Scientist: The target is a bacterial DUF302 domain-containing protein: MIQDESTLVHREYVSDRPFEAVVEDFEAVVGTLEDPSLQEALTASGDEAGFEARIRAAEGPSGFMKFFVADHGAWLARVGQKARARMYVIGNPLIARTMLRHDVAMGLHVPVRVLIHEHRDGKCHLGYDVPSSLMARLGNEELLVAARKLDDKLAMLAEQVTGDSARG

The starting binder is: GEEEERELEAELRDVQRRRAANYARREQTLELMAEDTSGDSKTVQEVKAILLNWMPGGALEAIAYLSFRIMLTRRSIARARAAAAQ

Predicted complex (target, then binder):
């Protein structure tokens, strides 16, 4: 058994917008598995540049595709909790390909998880653990270069849909 | 009530059946990707594998069927073009 300790950076973006509005905007900019560009990319014969263009189109403006949603709110209602919460699993396969080539141990941290929830402070929060902070323990600088691209994409997505800024 | 509980239990069993079927189809999808090496670069093959591994089983089943049909169609076209060139 090997045990490591490292600093986790967690980000919470706080929105004055209601939960439904943040979720609606989040889902509007994150690509889906039903996107025709994705299906065409997986089934069409073509060169690498054409394939990558189709994948980028399927990622949507955020650069992420949605692979899974856990609706915690439905479960919480059964135990008397009224807070709505959705955990999204989203990924960028073009970036993930570059990361896995350096160290497959990063696979614990991709696709990434984002939580949108009604916080007890009365506001909607969007939170995630910063990918580069999760992967720093692996000690691979080339991997961290790619992980910082994920950091930036997540920050842009969070700022856009919440109206909050990590720099504010 | 009791009726709501029965509806939720029925929905759960249906979800479990669909997941089991979709999981079995996952291996077929990965095998089709491994068989489709016709001109895809290593980068394209790797990205396709990542995508198909991340997808829920229902999406994998649809894509596996279409991928197999497209592969057979491409092979038929290639054979016809080779015959016409002789």
């Amino acid at each position: 058994m090997i045990q490591d300790e490292s600093t986790l950076v967690h980000r919470e973006y706080v929105s004055d917008r209601p939960f439904e509005a943040v979720v609606e905007d989040f889902e509007a900019v994150v690509g889906t598995l039903e996107d025709p560009s994705l299906q065409e990319a997986l089934t069409a014969s073509g060169d690498e540049a054409g394939f990558e263009a189709r994948i980028r189109a399927a990622e949507g403006p955020s650069g992420f595709m949605k692979f899974f949603v856990a609706d915690h709110g439905a479960w919480l209602a059964r135990v008397g909790q009224k807070a709505r919460a959705r955990m999204y699993v989203i990924g960028n396969p073009l970036i993930a390909r570059t990361m896995l080539r350096h160290d497959v141990a990063m696979g614990l941290h991709v696709p990434v998880r984002v939580l949108i929830h009604e916080h007890r402070d009365g506001k909607c929060h969007l939170g995630y653990d910063v990918p580069s902070s999760l992967m720093a323990r692996l000690g691979n600088e080339e991997l961290l270069v790619a992980a910082r691209k994920l950091d930036d994409k997540l920050a842009m997505l969070a700022e856009q849909v919440t109206g909050d800024s990590a720099r504010g | 009530g009791e009726e709501e509980e029965r509806e939720l239990e029925a929905e759960l069993r249906d979800v479990q059946r669909r997941r089991a079927a979709n999981y079995a189809r996952r291996e077929q999808t990965l095998e089709l990707m491994a068989e489709d090496t016709s001109g895809d670069s290593k980068t394209v093959q790797e990205v396709k594998a990542i995508l198909l591994n991340w997808m829920p089983g229902g999406a994998l089943e649809a894509i596996a069927y279409l991928s197999f049909r497209i592969m057979l169609t491409r092979r038929s076209i290639a054979r016809a073009r080779a015959a016409a060139a002789q």

Colleague: All structures and binding effects here are predicted, not measured.

Scientist: What does Val44Tyr do, in the binder's second helix?

Colleague: Computed binding goes down. Neither version settles into a reliable pose, so contacts cannot explain why. The starting design remains the parent sequence.

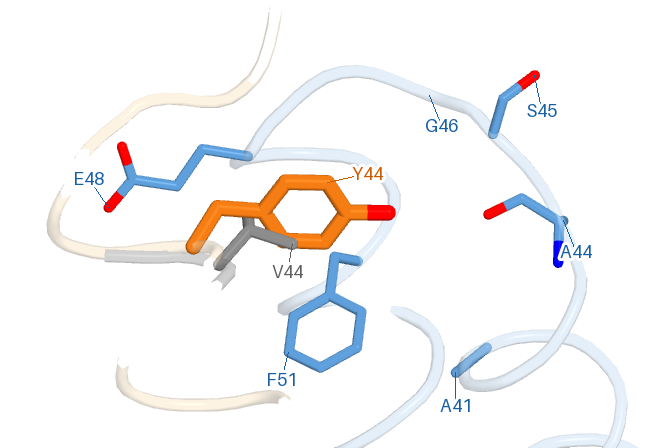
Val44Tyr near target Glu48 and Phe51, with the old side chain gray, the new one orange and target residues blue. Each close-up shows one of several predicted models, with close polar atoms joined by dashes; the description keeps to bonds found in a majority of the models.

Scientist: How about Val15Leu with Trp54Phe?

Colleague: Computed binding goes up sharply, and this becomes the parent sequence. A credible pose appears, with binder Phe54, in the second helix, against target Phe67, Val110 and Pro111. Leu15, in the first helix, makes no lasting target contact. The smaller ring may fit that hydrophobic patch better, and leucine may stabilize its helix, but this trial cannot separate the substitutions.

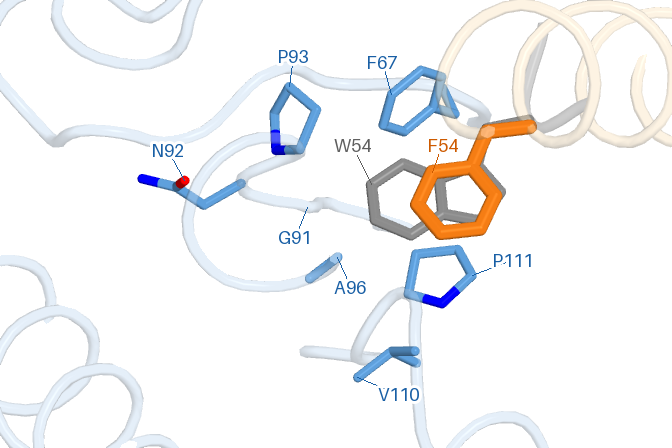
Trp54Phe with target Phe67, Pro93, Val110 and Pro111.

Scientist: And Leu8Val, in the first helix?

Colleague: It sends computed binding far down. Binder Leu8 only grazes target Arg78, yet with valine the pose becomes uncertain. So faint a contact hardly explains the loss.

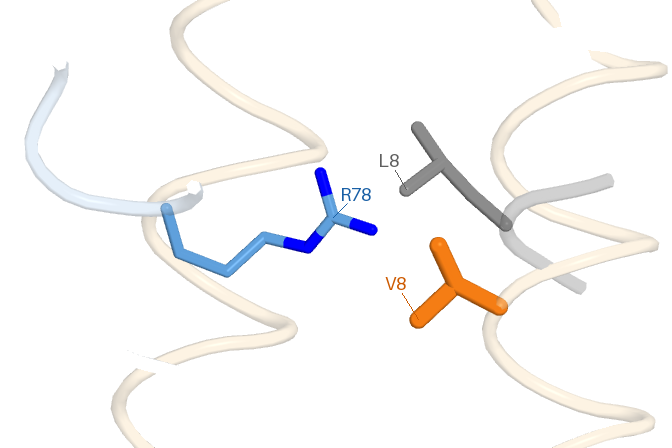
Leu8Val laid onto the parent sequence's pose, beside target Arg78.

Scientist: What about Leu8Phe together with Val47Pro?

Colleague: Computed binding goes down steeply, leaving no dependable pose. In the parent sequence, Val47 rests against target Phe51, Leu94 and Arg97. Proline lacks a backbone hydrogen-bond donor and could distort the second helix there, though Leu8Phe may also contribute.

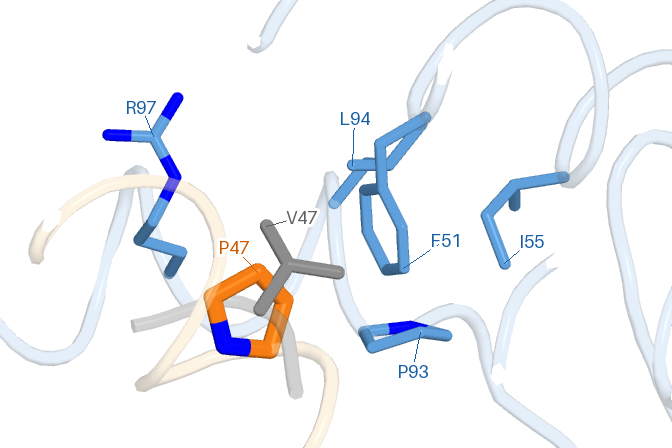
Val47Pro with target Phe51, Leu94 and Arg97.

Scientist: What comes of Met55Phe with Phe68Lys?

Colleague: A large drop in computed binding, and an unresolved pose. Both sit in the second helix, where Met55 nestles against target Leu33, Leu42 and Phe67, and binder Phe68 meets target Trp75. A rigid ring may not fit where flexible methionine does, while lysine gives up aromatic packing. Either could be responsible.

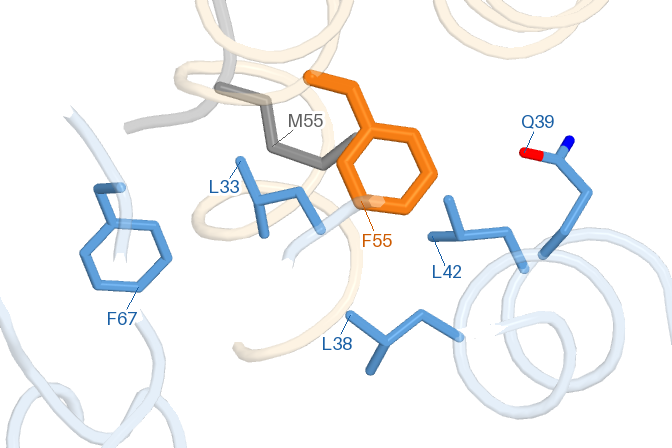
Met55Phe with target Leu33, Leu42 and Phe67.

Scientist: How do Leu8Glu and Glu61Ala fare?

Colleague: Computed binding again goes far down, without a trustworthy pose. Binder Glu61, in the second helix, lies against target Phe68 and forms a salt bridge with target Arg113. Alanine cannot make that bridge, a plausible cost, but position 8 changes too.

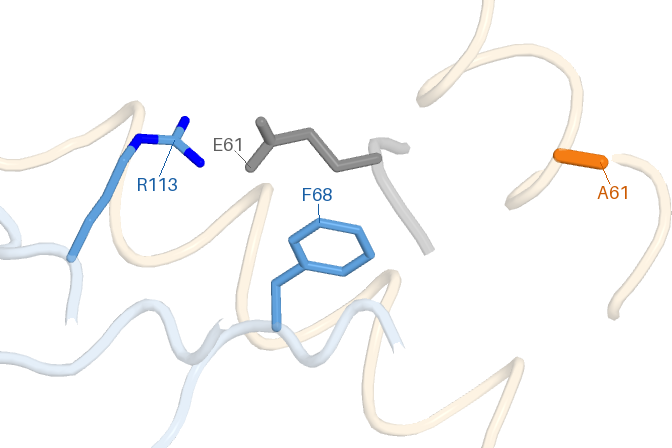
Glu61Ala laid onto the parent sequence's pose, with target Phe68 and Arg113.

Scientist: What happens with Ser41Arg, in the loop between the helices?

Colleague: Computed binding goes down heavily. Binder Ser41 hydrogen-bonds to target Glu48, whereas the arginine variant has no clear placement. Although its charge complements glutamate, arginine may be too bulky here, or may cap the following helix less well.

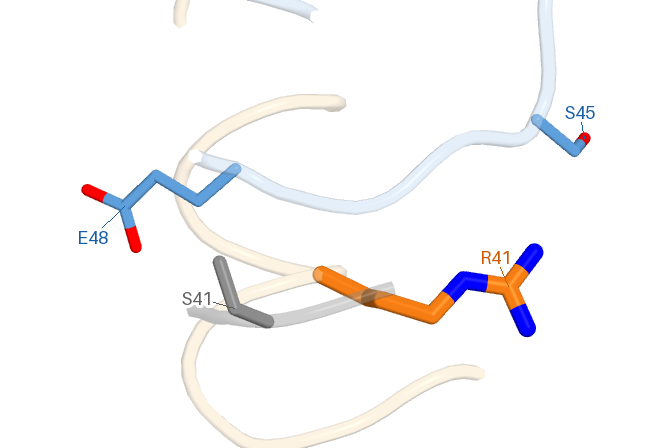
Ser41Arg with target Ser45 and Glu48.

Scientist: And Ile50Gln?

Colleague: Down goes computed binding, by a wide margin. From the second helix, Ile50 fits against target Pro93, Ala96, Arg97 and Leu100. With glutamine the pose is in doubt, probably because a polar amide suits this largely nonpolar surface poorly.

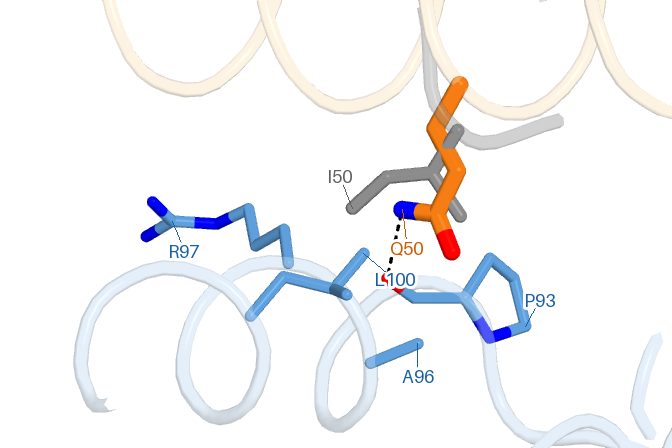
Ile50Gln with target Pro93, Ala96, Arg97 and Leu100.

Scientist: What does Arg69Met do?

Colleague: It brings computed binding well down, and no convincing pose remains. Binder Arg69, late in the second helix, lies along target Ala74 and Trp75. Methionine keeps a long chain but loses the flat, charged tip, which may favor the tryptophan ring.

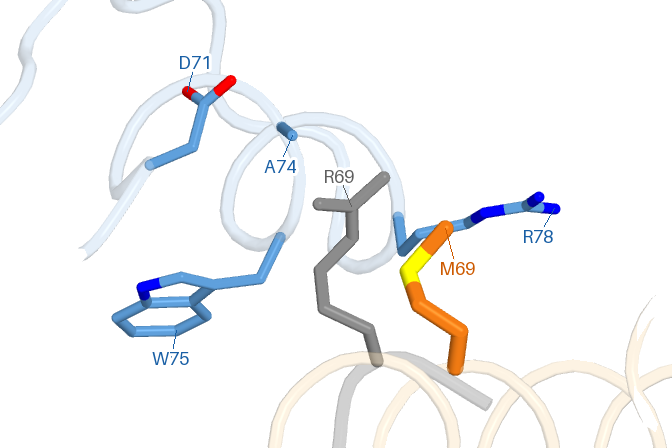
Arg69Met with target Asp71, Ala74 and Trp75.

Scientist: What about Glu46Gln plus Val47Asn, both in the second helix?

Colleague: Computed binding goes down, though less drastically. Binder Gln46 hydrogen-bonds to target Arg97 in place of glutamate's salt bridge, and Asn47 keeps target Phe51 but loses Leu94 and Arg97. Binder Ser41 and Thr43 also lose their hydrogen bonds to target Glu48, while binder Lys48 gains one to the backbone of target Ala44. Lost charge pairing and thinner packing could both matter.

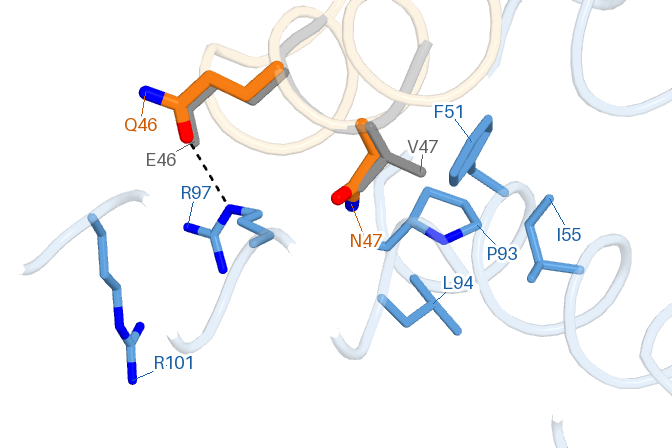
Glu46Gln and Val47Asn with target Phe51, Leu94 and Arg97.

Scientist: How does Leu8Tyr turn out?

Colleague: Computed binding goes down a long way, and the pose is unreliable. Both smaller valine and larger tyrosine thus do poorly on their own. Leucine's light touch on target Arg78 explains little, so perhaps it supports the binder's own fold.

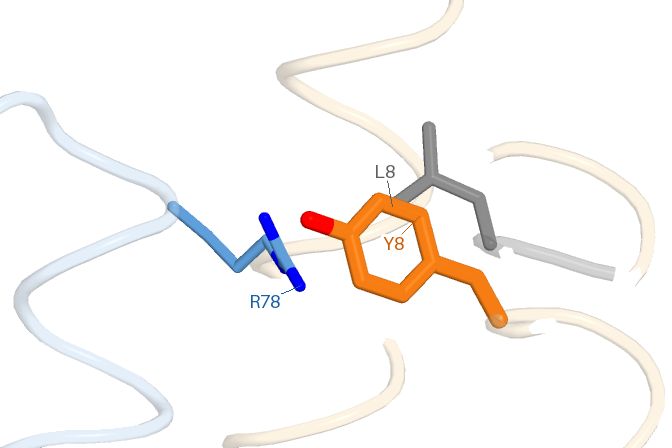
Leu8Tyr laid onto the parent sequence's pose, beside target Arg78.

Scientist: And Leu51Ile with Phe54Leu?

Colleague: The pair takes computed binding down. In the second helix, Ile51 retains leucine's contacts with target Leu38, Leu42 and Pro93 but loses Met65 and Phe67. Leu54 keeps target Phe67 and Pro111 but misses Val110. Binder Met55 also leaves target Leu42 and Phe67, despite gains elsewhere, such as binder Tyr65 meeting target Trp75. Shape seems to matter as well as hydrophobicity, though neither substitution is isolated.

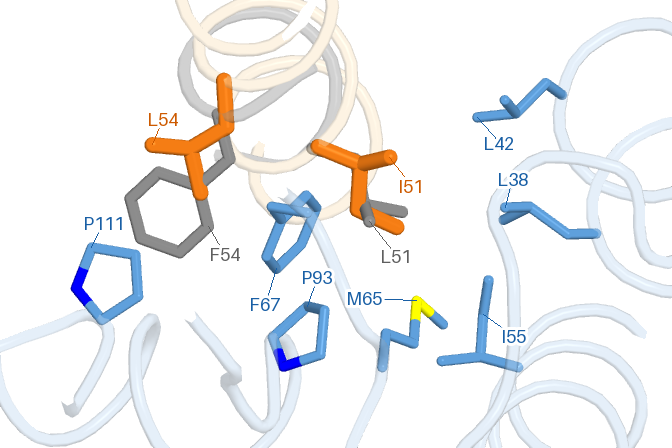
Leu51Ile and Phe54Leu with target Leu38, Leu42, Met65, Phe67 and Pro111.

Scientist: What is the effect of Pro56Leu?

Colleague: Computed binding goes up substantially, making this the new parent sequence. Neither residue holds a steady target contact. Binder Val47 gains target Pro93, while binder Thr43 loses its hydrogen bond to target Glu48 and binder Leu51 loses target Met65. Those shifts scarcely account for the gain. More likely, removing proline steadies the second helix beside Phe54 and Met55.

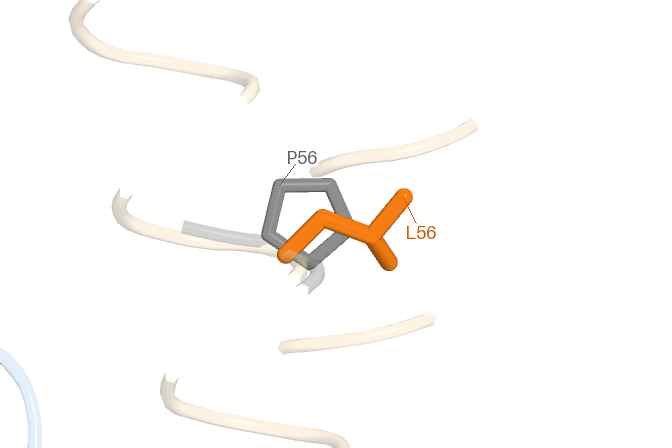
Pro56Leu, with no target residue close enough to draw.

Scientist: What about Thr43Glu, near the start of that helix?

Colleague: Computed binding holds about level, so the parent sequence keeps threonine. Both residues lie against target Glu48 and Arg97. Glutamate turns a hydrogen bond with Arg97 into a salt bridge, but brings its negative charge near Glu48, and binder Ser41 loses its bond to that residue. The effects may cancel.

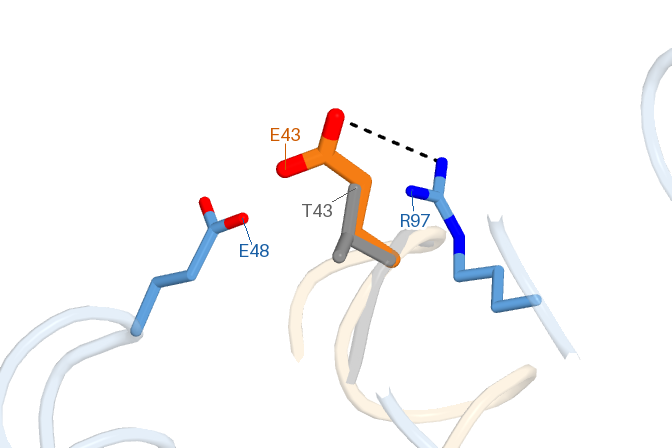
Thr43Glu with target Glu48 and Arg97.

Scientist: How do Ile50Met and Gly58Asn fare?

Colleague: Computed binding goes down sharply, and the binder shifts position. Of isoleucine's target partners, Met50 retains only Pro93. Binder Gly58, also in the second helix, brushes target Phe67 and Phe68, whereas Asn58 meets target Leu33. Binder Glu11 loses its salt bridge with target Arg78, and binder Lys42 approaches the like-charged target Arg101. Poorer fit at 50 or added bulk at 58 could drive the shift.

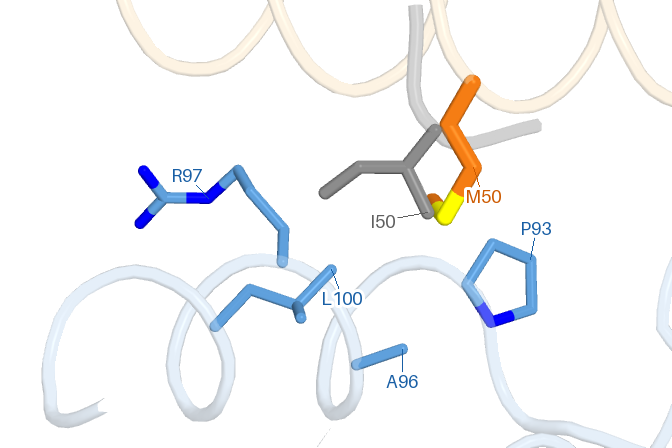
Ile50Met with target Pro93, Ala96, Arg97 and Leu100.

Scientist: Which design comes out best overall?

Colleague: The one carrying Val15Leu, Trp54Phe and Pro56Leu, with computed binding far above the start and a confidently predicted interface: GEEEERELEAELRDLQRRRAANYARREQTLELMAEDTSGDSKTVQEVKAILLNFMLGGALEAIAYLSFRIMLTRRSIARARAAAAQ

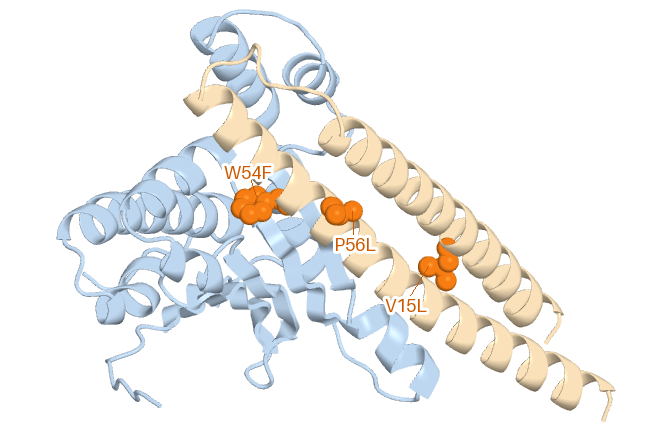
The final complex, with the target pale blue, the binder pale orange and side chains differing from the start as orange spheres.

Scientist: So what does this target want from a binder?

Colleague: The predictions favor a second helix with closely fitted hydrophobic side chains: Val47 against target Phe51 and Leu94, Ile50 against target Ala96 and Leu100, and Leu51, Phe54 and Met55 around target Phe67. Farther along, aromatic binder Phe68 and long, charged Arg69 meet target Trp75. Binder glutamates 11, 46 and 61 pair with target Arg78, Arg97 and Arg113, respectively, and small, polar binder Ser41 bonds to target Glu48. Several of these preferences rest on paired substitutions or contacts alone, so they are tentative.

Away from the main contacts, the predictions favor keeping binder Leu8 and having leucine rather than proline at 56. They argue against polar replacements in the hydrophobic face, arginine at binder position 41, methionine at 69, and assuming that one hydrophobic shape can stand in for another.